A phenylalanine sits on a helix of this target, offering its ring to any binder that can cover it. Nearby lie a set of strands and a scattering of charged side chains. The target is the Phage-Barnase-EndoU-ColicinE5/D-RelE like nuclease 3 domain-containing protein from Helicobacter pylori, possibly just one domain of it.

Target sequence: MIIEKASNKELELLKDANFKHPENIRASLDHDAIAHILKRHGVNSVNVKNGEIPVTNEDIANYRYIINNADAIIRTLDKYDKEAITAFKQINGYAVVVEQAINKKNELALKTMYKNNGSYKNNEVYKAFQAPHSTLMRRCAIG

Starting binder: VKKLSLKETFEIAKKLFEKAKKTDDKKKIKKYFKEAIKILKKALKNADDSEEDQLYYDDTDIFLSGVKYRLKAAN

This is the structural model for those sequences.
């Protein structure tokens, strides 16, 4: 199911992928993604049993709001080496993580969504990728 | 030889990534990224239904995805 046009921010983050017609990229949501997210992060999942906030159908239906209002977005490649982005959004005392990746139809498709208590800045993936590796080394040489 | 869990593999891979951040040597950076990717891929392939593996699957998978992108960008 096609949702909307990919945002200018999403296209800028994906610019290094050199898509032939980036203006034609659309965000999409398919049934397999919904089923995957609810199984792993829904009300009866192991992750929720162990402290995640449940992801609902309403959360998934509104995932574009999370992306369009994200507090941080990082570039990733999915397990099939497709271009991907992962977004983090703070909502009061919890954070939402959303991953999207380019599919075979050249759509920016939702891949996963989950909700963690606490600040998104405590997320281990977020923390790992925030500091530039070369710049940090030059700064540490002062002393 | 003991099988490493997703949690254990994620911790090792994070340390490899931190080593890559602390050097300007492009060959060492790529080596650390490739090693992290190798162990992360193996651990995710071998992941099971245990509660621990389920808890660490998504962060480990996304971390692998982030390192893969940065290896591509380093080339």
């Amino acid at each position: 199911m096609i949702i909307e046009k990919a945002s200018n921010k999403e296209l800028e983050l994906l610019k290094d992928a050199n898509f032939k017609h980036p203006e034609n990229i659309r965000a999409s949501l398919d049934h397999d993604a919904i089923a995957h997210i609810l199984k792993r992060h829904g009300v009866n999942s192991v992750n929720v049993k162990n402290g995640e906030i449940p992801v609902t159908n309403e959360d998934i239906a509104n995932y574009r709001y999370i992306i369009n209002n994200a507090d941080a977005i990082i570039r990733t490649l999915d397990k099939y080496d497709k271009e991907a982005i992962t977004a983090f959004k703070q909502i009061n005392g919890y954070a939402v993580v959303v991953e999207q990746a380019i599919n075979k139809k050249n759509e920016l498709a939702l891949k996963t969504m989950y909700k963690n208590n606490g600040s998104y800045k405590n997320n281990e993936v977020y923390k790992a990728f925030q500091a530039p590796h070369s710049t940090l080394m030059r700064r540490c040489a002062i002393g | 030889v003991k099988k490493l869990s997703l949690k254990e593999t994620f911790e090792i891979a994070k340390k490899l990534f931190e080593k890559a951040k602390k050097t300007d040597d492009k060959k060492k950076i790529k080596k650390y990224f490739k090693e992290a990717i190798k162990i992360l891929k193996k651990a995710l392939k071998n992941a099971d239904d245990s509660e621990e593996d389920q808890l660490y699957y998504d962060d480990t998978d996304i971390f692998l995805s982030g390192v893969k992108y940065r290896l591509k960008a380093a080339n």

The binder is a 75-residue minibinder with three helices. Helix 3 makes most of the contacts, and helix 1 joins it at that phenylalanine, the target's Phe129. Every mutation below is in the binder and is made on the running best. All structures and binding effects come from computation, not from experiment.

## Design 1: Lys26Arg/Ala73Val

Neither Lys26 in helix 2 nor Ala73 near the end of helix 3 has a steady contact with the target. The pair is expected to enhance affinity and becomes the running best.

Arg26 now rests against target Leu136 and Val73 against target Cys140, while binder Ile29 meets target Met137. Binder Glu51 loses its salt bridge to target Lys49. Extra packing at the rim probably helps, though neither mutation can be credited alone.

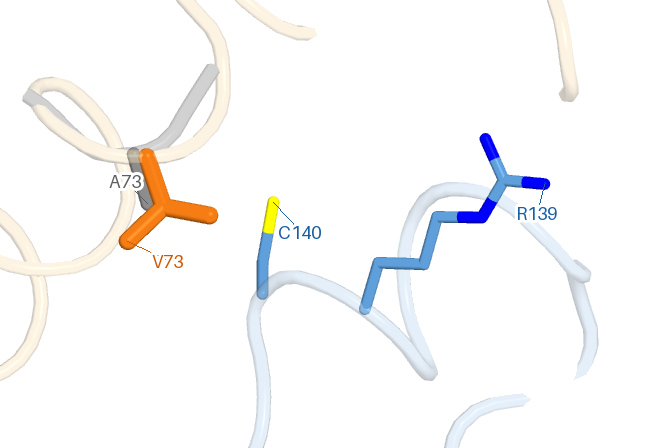
Ala73Val beside target Arg139 and Cys140, with the old side chain gray, the new one orange and target residues blue. Here and below, any dashes link polar atoms that lie close in one sampled model; only those that persist from model to model count as bonds in the text.

## Design 2: Phe33Tyr/Asp59His

Phe33 in helix 2 packs against target Met137. Asp59 in helix 3 hydrogen-bonds to target Tyr114 and touches Val125. The modelled interface deteriorates.

The binder shifts, and both new side chains only graze the target. The lost packing and hydrogen bond are plausible causes, but their shares cannot be separated.

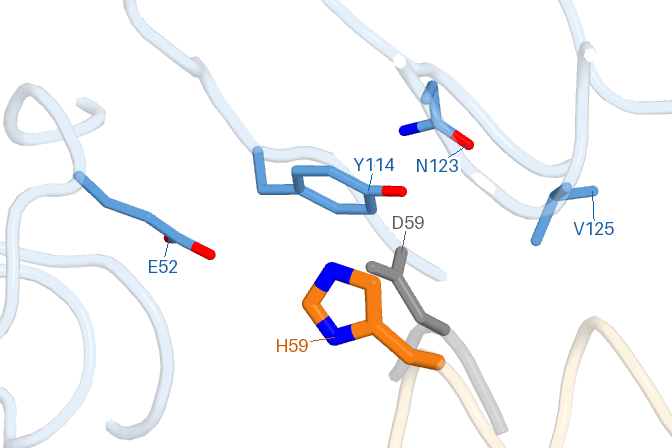
Asp59His with target Glu52, Tyr114, Asn123 and Val125.

## Design 3: Phe10Val/Lys21Arg/Glu51Tyr

In helix 1, Phe10 lies against target Glu124, and Lys21 bonds to the backbone of target Ala128 and touches Pro132. Glu51 in helix 3 contacts target Val46. The combination is computed to be strongly unfavorable.

No reliable pose emerges. Valine has much less reach than phenylalanine, but either of the other mutations could also be responsible.

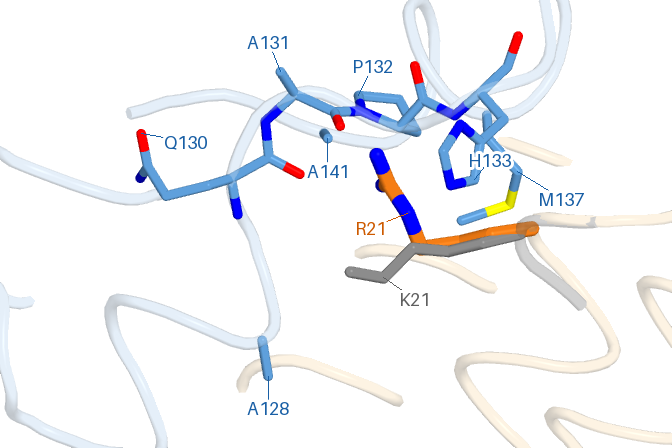
Lys21Arg overlaid on the earlier pose, near target Ala128, Pro132 and His133.

## Design 4: Phe17Thr/Arg70Leu

Phe17 in helix 1 covers target Ala128, Phe129 and Met137. Arg70 in helix 3 also touches target Phe129 and bonds to the backbone of Arg75. These mutations are expected to reduce affinity.

Thr17 makes no lasting contact. Leu70 takes up the patch Phe17 covered, but its side chain cannot form hydrogen bonds. The new packing apparently does not repay the loss of both the ring and the bond.

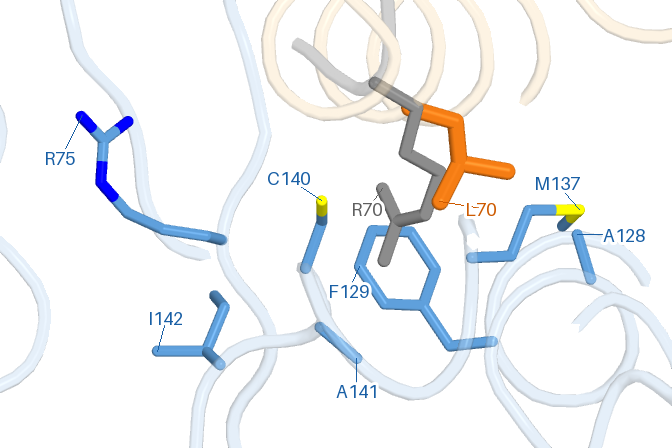
Arg70Leu among target Arg75, Ala128, Phe129 and Met137.

## Design 5: Asp59Asn

This mutation removes the charge from Asp59, the partner of target Tyr114 and Val125, while keeping its shape. The result is computed to be unfavorable.

Asn59 retains both the hydrogen bond and the packing, so local contacts do not explain the outcome. Farther away, binder Ile29 loses touch with target Leu136 and Met137.

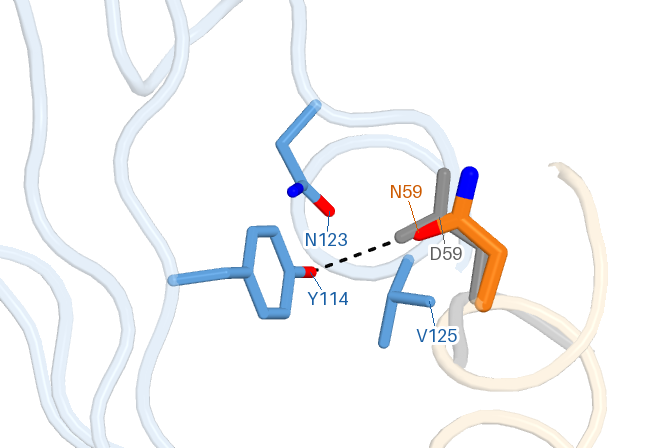
Asp59Asn with target Tyr114, Asn123 and Val125.

## Design 6: Gln54Tyr/Lys72Asp

On helix 3, Gln54 makes a backbone hydrogen bond with target Arg40 and touches Val46. Lys72 lies on target Leu77 and forms a salt bridge with Glu83, though it is also near the positive Arg75. The modelled interface deteriorates sharply.

The binder's placement becomes uncertain. Aspartate would face target Glu83 with a like charge, and tyrosine may be too bulky at position 54.

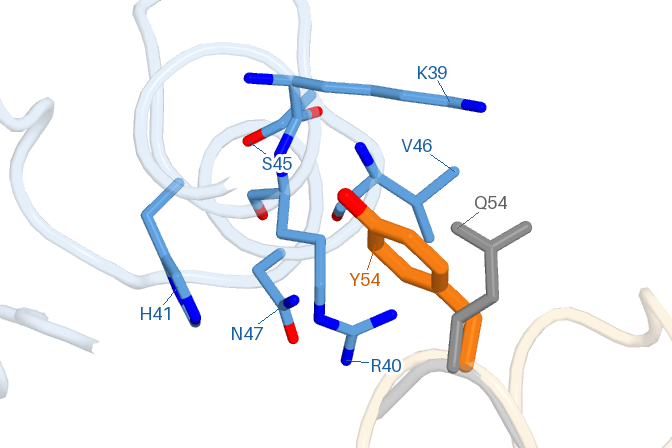
Gln54Tyr overlaid on the earlier pose, near target Arg40, His41 and Val46.

## Design 7: Ser65Asn

Ser65, midway along helix 3, touches target Thr76 and hydrogen-bonds to the backbone of Leu77, on a strand. The modelled interface improves, and this design becomes the running best.

Asn65 keeps those bonds, extends its packing to target Leu77 and Asp78, and adds a hydrogen bond to target Glu99. Its amide seems just long enough to link the strand backbone to that acid.

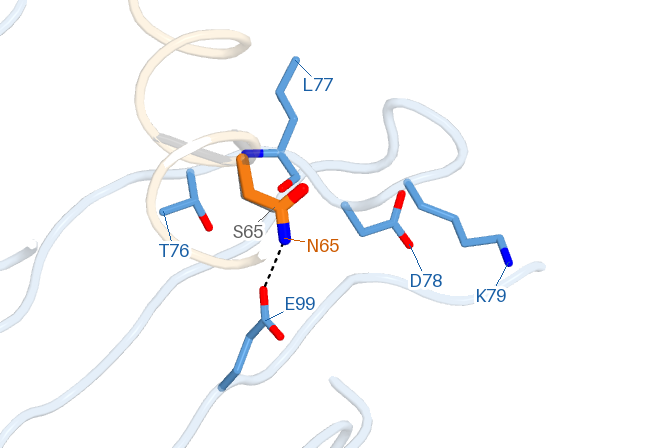
Ser65Asn with target Thr76, Leu77, Asp78 and Glu99.

## Design 8: Ile62Leu

Ile62 in helix 3 nestles against target Thr86, Tyr114 and Val125. Swapping it for its isomer is expected to reduce affinity greatly.

There is no dependable pose to inspect. Leucine branches one carbon farther from the backbone, which may alter the fit in this particular design, but the cause is unresolved.

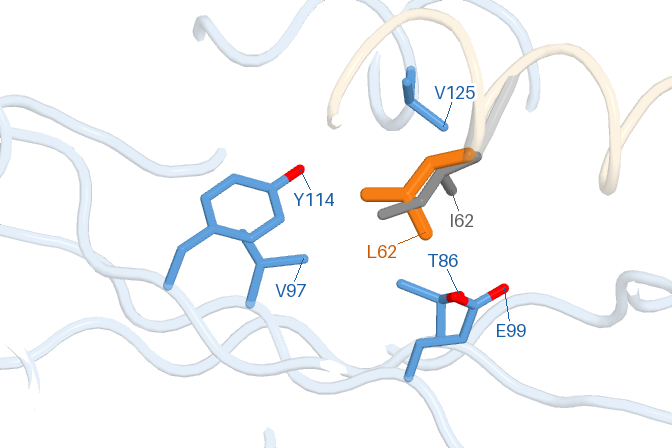
Ile62Leu overlaid on the earlier pose, near target Thr86, Tyr114 and Val125.

## Design 9: Phe17Met/Ile62Leu/Asn65Gln

Phe17 touches target Phe129, Ile62 sits on the target's Thr86 patch, and Asn65 links target Leu77 and Glu99. Changing all three is computed to be highly unfavorable.

The binder finds no convincing position. Ile62Leu has already had this effect alone, so little can be learned about the other two.

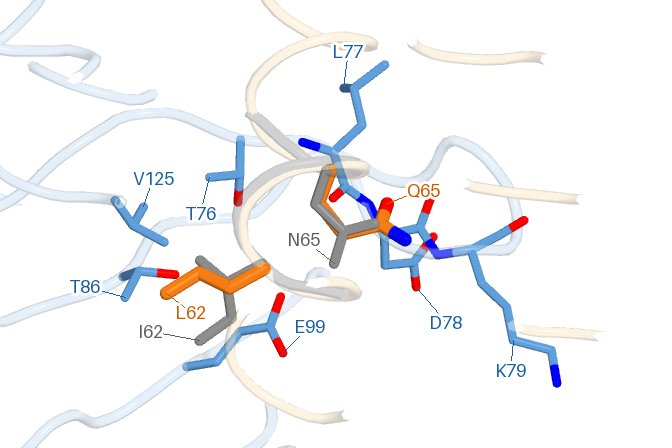
Asn65Gln and Ile62Leu overlaid on the earlier pose, near target Leu77, Thr86, Glu99 and Val125.

## Design 10: Asn65Gln

Here the only change is an extra methylene in the amide that bonds to target Leu77 and Glu99. Predicted affinity falls steeply.

The pose is again unreliable. Since serine and asparagine both fit here, glutamine is probably too long to place its amide between the same partners.

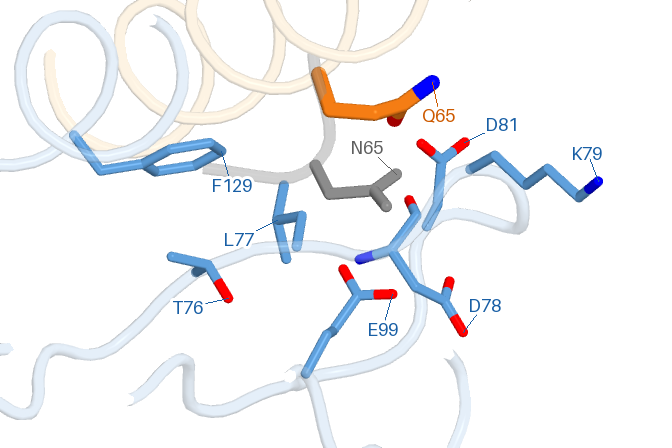
Asn65Gln with target Thr76, Leu77, Asp78 and Glu99.

## Design 11: Lys14Ile/Lys15Glu/Asn75Gln

Lys14 in helix 1 forms a salt bridge with target Glu124. Its neighbor Lys15 and the binder's last residue, Asn75, have no steady target partner. The modelled interface deteriorates severely.

No trustworthy pose remains. The salt bridge is necessarily gone and helix 1 is more negative near an acidic target residue, but no single cause is established.

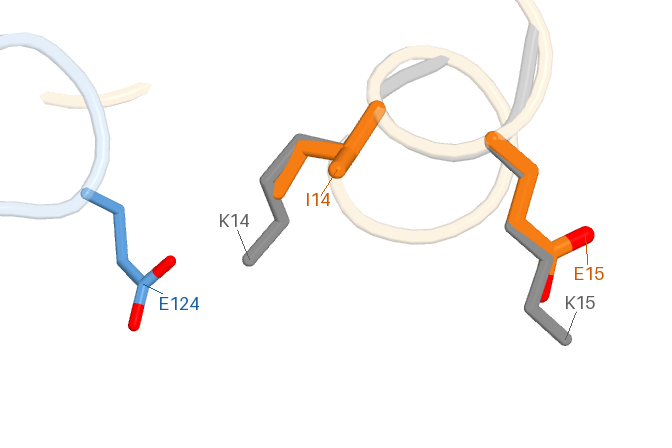
Lys14Ile and Lys15Glu overlaid on the earlier pose, near target Glu124.

## Design 12: Lys14Ile/Lys19Leu/Ile62Leu

Lys14 pairs with target Glu124, Lys19 in helix 1 makes no regular target contact, and Ile62 packs against target Thr86, Tyr114 and Val125. Together the mutations are expected to enhance affinity, and all three enter the running best.

Ile14 packs against target Glu124, Leu62 touches target Thr86 and Val125, and Leu19 stays off the interface. Binder Asp59 gains a bond to target Asn116 and binder Phe63 reaches target Val125, while one bond from Asn65 to the target strand is lost.

Ile62Leu was strongly unfavorable alone, and Lys14Ile was part of another unfavorable set. The helices may settle differently with this combination, though the contacts do not show why. A mutation's effect can depend heavily on what accompanies it.

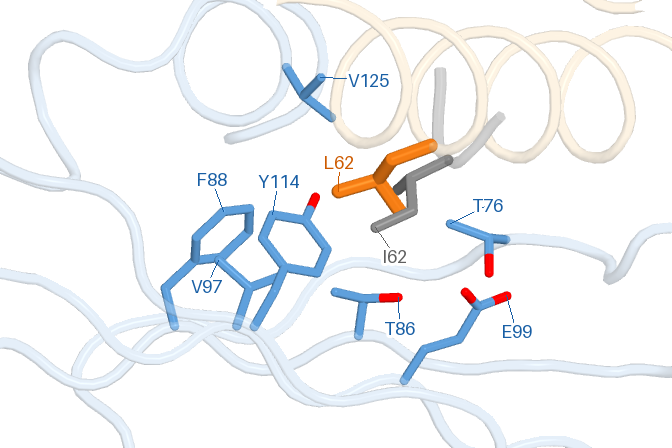
Ile62Leu among target Thr86, Phe88, Val97, Tyr114 and Val125.

## Design 13: Glu51Pro/Leu55Tyr/Asp59Pro

Early in helix 3, Glu51 touches target Asn50, Leu55 has no stable contact, and Asp59 hydrogen-bonds to target Tyr114, Asn116 and Asn123. Predicted affinity is essentially unchanged, so the running best stays.

Pro51 only brushes target Asn50, Pro59 barely reaches target Val125, and Tyr55 finds no partner. Proline usually disrupts helices, and the contacts do not explain this tolerance. The Asp59 bonds appear dispensable, at least in this combination.

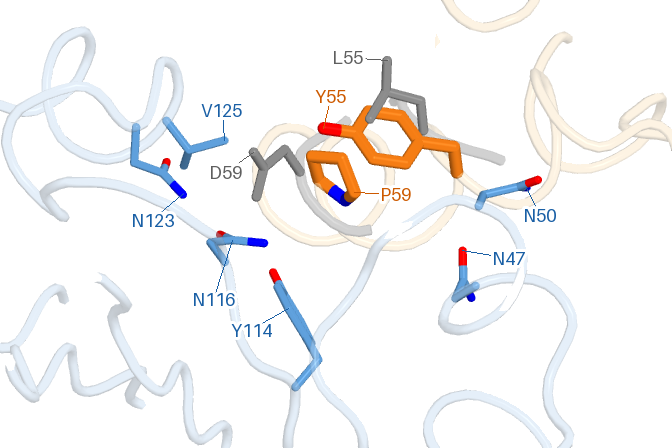
Asp59Pro and Leu55Tyr with target Asn50, Tyr114, Asn116 and Val125.

## Design 14: Arg26Trp/Tyr69Gln/Val73Ile

By now Arg26 has no steady target contact, and Val73 only skims the rim around target Cys140. Tyr69 in helix 3 lies across target Arg75, Thr76 and Leu77 and hydrogen-bonds to Asp16. The set is computed to be very unfavorable.

The complex cannot be placed with confidence. Losing the well-connected tyrosine is the likeliest cause, although added bulk at the other positions could contribute.

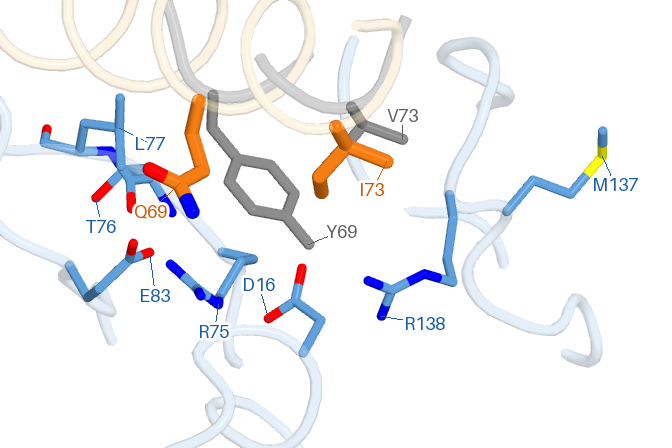
Tyr69Gln and Val73Ile overlaid on the earlier pose, near target Asp16, Arg75, Leu77 and Met137.

## Design 15: Lys68Arg/Tyr69Lys/Arg70Glu

Lys68 touches target Leu77, bonds to the Asp78 backbone and forms a salt bridge with Asp81. Tyr69 bonds to target Asp16, and Arg70 to the backbone of target Arg75. A large drop in affinity is expected.

The binder shifts, and Arg68 touches only target Lys79. Lys69 pairs with target Glu83 but loses Asp16 and approaches the positive Arg75. Glu70 keeps its packing on target Phe129 without the backbone bond. One new salt bridge seems a poor exchange for the network along this strand.

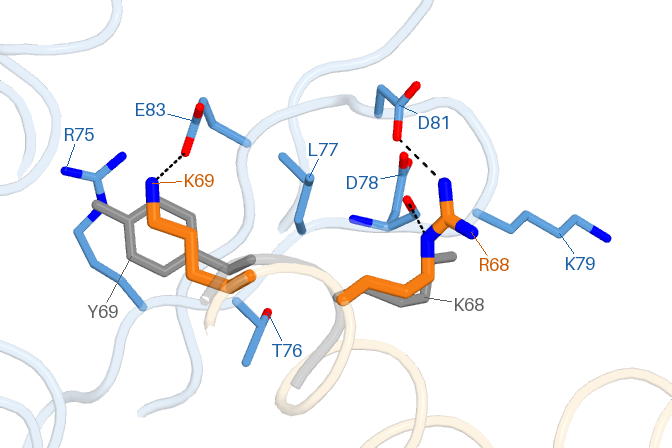
Tyr69Lys and Lys68Arg with target Arg75, Leu77, Lys79, Asp81 and Glu83.

## Design 16: Tyr57Asn/Val73Glu

Tyr57 in helix 3 leans on target Arg40, while Val73 lightly touches target Asp16, Met137, Arg139 and Cys140. The modelled interface deteriorates.

Asn57 still meets target Arg40, and Glu73 just grazes target His133. The pose moves, and binder Asp59 loses its bonds to target Asn116 and Asn123. Either the missing ring or the added charge could drive the shift.

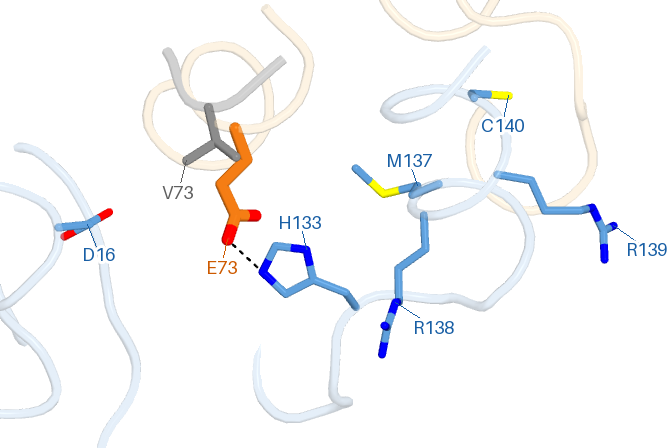
Val73Glu with target Asp16, His133, Met137 and Arg139.

## Design 17: Val67Ala

Val67 in helix 3 is one of the side chains surrounding target Phe129. Trimming it is expected to reduce affinity.

Ala67 hardly reaches the ring, and binder Arg70 loses its bond to the target Arg75 backbone. This single mutation suggests that close hydrophobic packing around the phenylalanine matters.

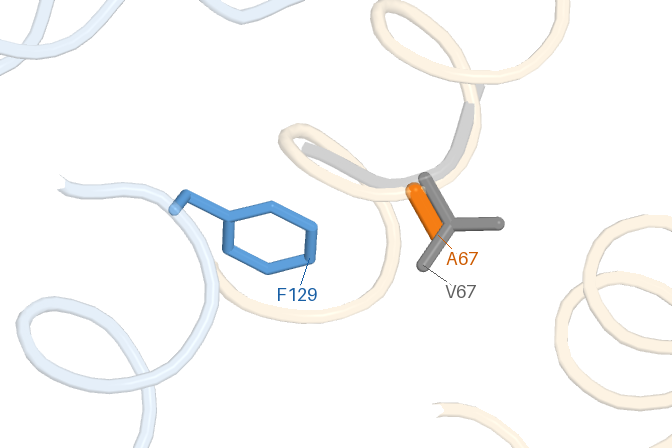
Val67Ala beside target Phe129.

## Design 18: Lys2Asn

Lys2 lies in the binder's opening loop, away from the target. The mutation is computed to be neutral and is not carried forward.

Asn2 makes no contact either. The Arg70 bond to target Arg75 disappears here too, so its loss alone probably does not explain the Val67Ala result.

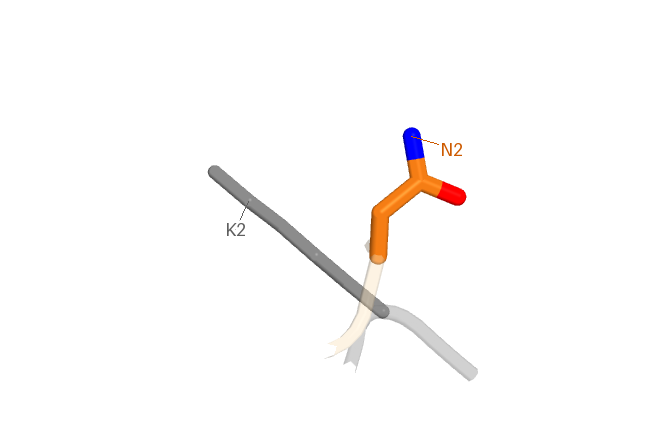
Lys2Asn, with no target residue close enough to draw.

## Design 19: Phe17Ile

Phe17 rests on target Ala128 and Phe129. Replacing it with isoleucine is computed to be strongly unfavorable.

No clear pose is found. Isoleucine is hydrophobic too, so the ring's reach and flat shape are probably what count. That agrees with the unfavorable designs carrying threonine or methionine here, though both had other mutations.

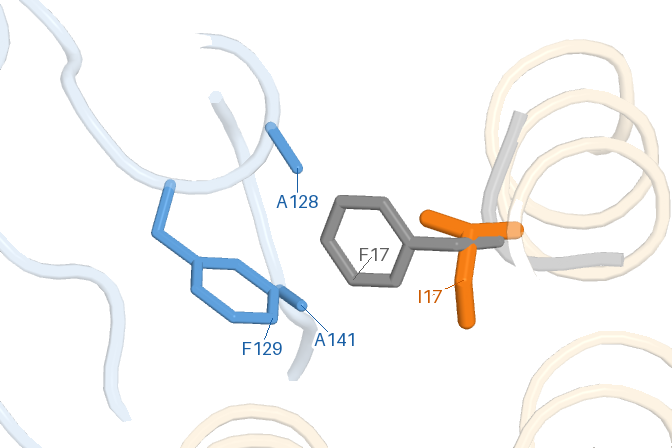
Phe17Ile overlaid on the earlier pose, near target Ala128, Phe129 and Ala141.

## What this target wants

The overall best is design 12, which carries Lys14Ile/Lys19Leu/Lys26Arg/Ile62Leu/Ser65Asn/Ala73Val. Its interface is confidently modelled, and its predicted binding is far better than that of the starting binder.

Final binder: VKKLSLKETFEIAIKLFELAKKTDDRKKIKKYFKEAIKILKKALKNADDSEEDQLYYDDTDLFLNGVKYRLKVAN

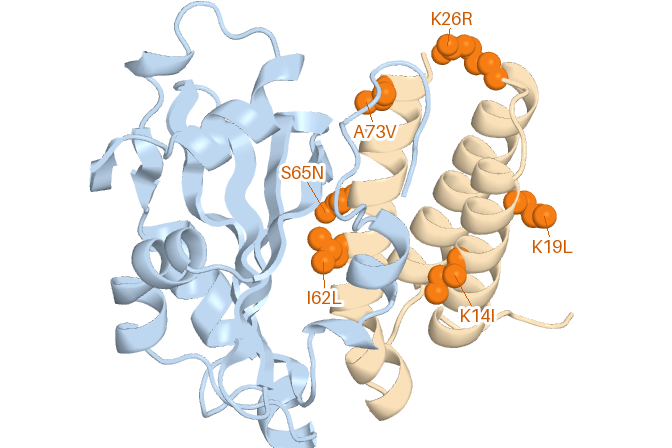
The final complex, with the target pale blue, the binder pale orange and side chains that differ from the start as orange spheres.

The predictions favor close hydrophobic packing around target Phe129, with an aromatic ring at binder position 17 and valine rather than alanine at 67. Binder Phe63 also covers this patch but was never varied. Position 62 holds an aliphatic side chain against target Thr86 and Val125, with leucine favored only alongside Ile14 and Leu19.

Along the target strand around Leu77, the clearest preference is asparagine at binder position 65, where it also reaches target Glu99. The predictions further favor keeping binder Lys68 and Lys72 opposite target Asp81 and Glu83, Tyr69 beside target Asp16, and Arg70 by target Phe129, though those residues were only changed in combinations. At the other end of helix 3, binder Tyr57 and Asp58 meet target Arg40. Binder Asp59 is preferred to asparagine, yet its hydrogen bonds are not always needed.

The changes the predictions most clearly discourage are glutamine at 65, isoleucine at 17, alanine at 67, and leucine at 62 on its own. Each looks conservative, which suggests that this site depends on the length and shape of a side chain as much as on its chemical class.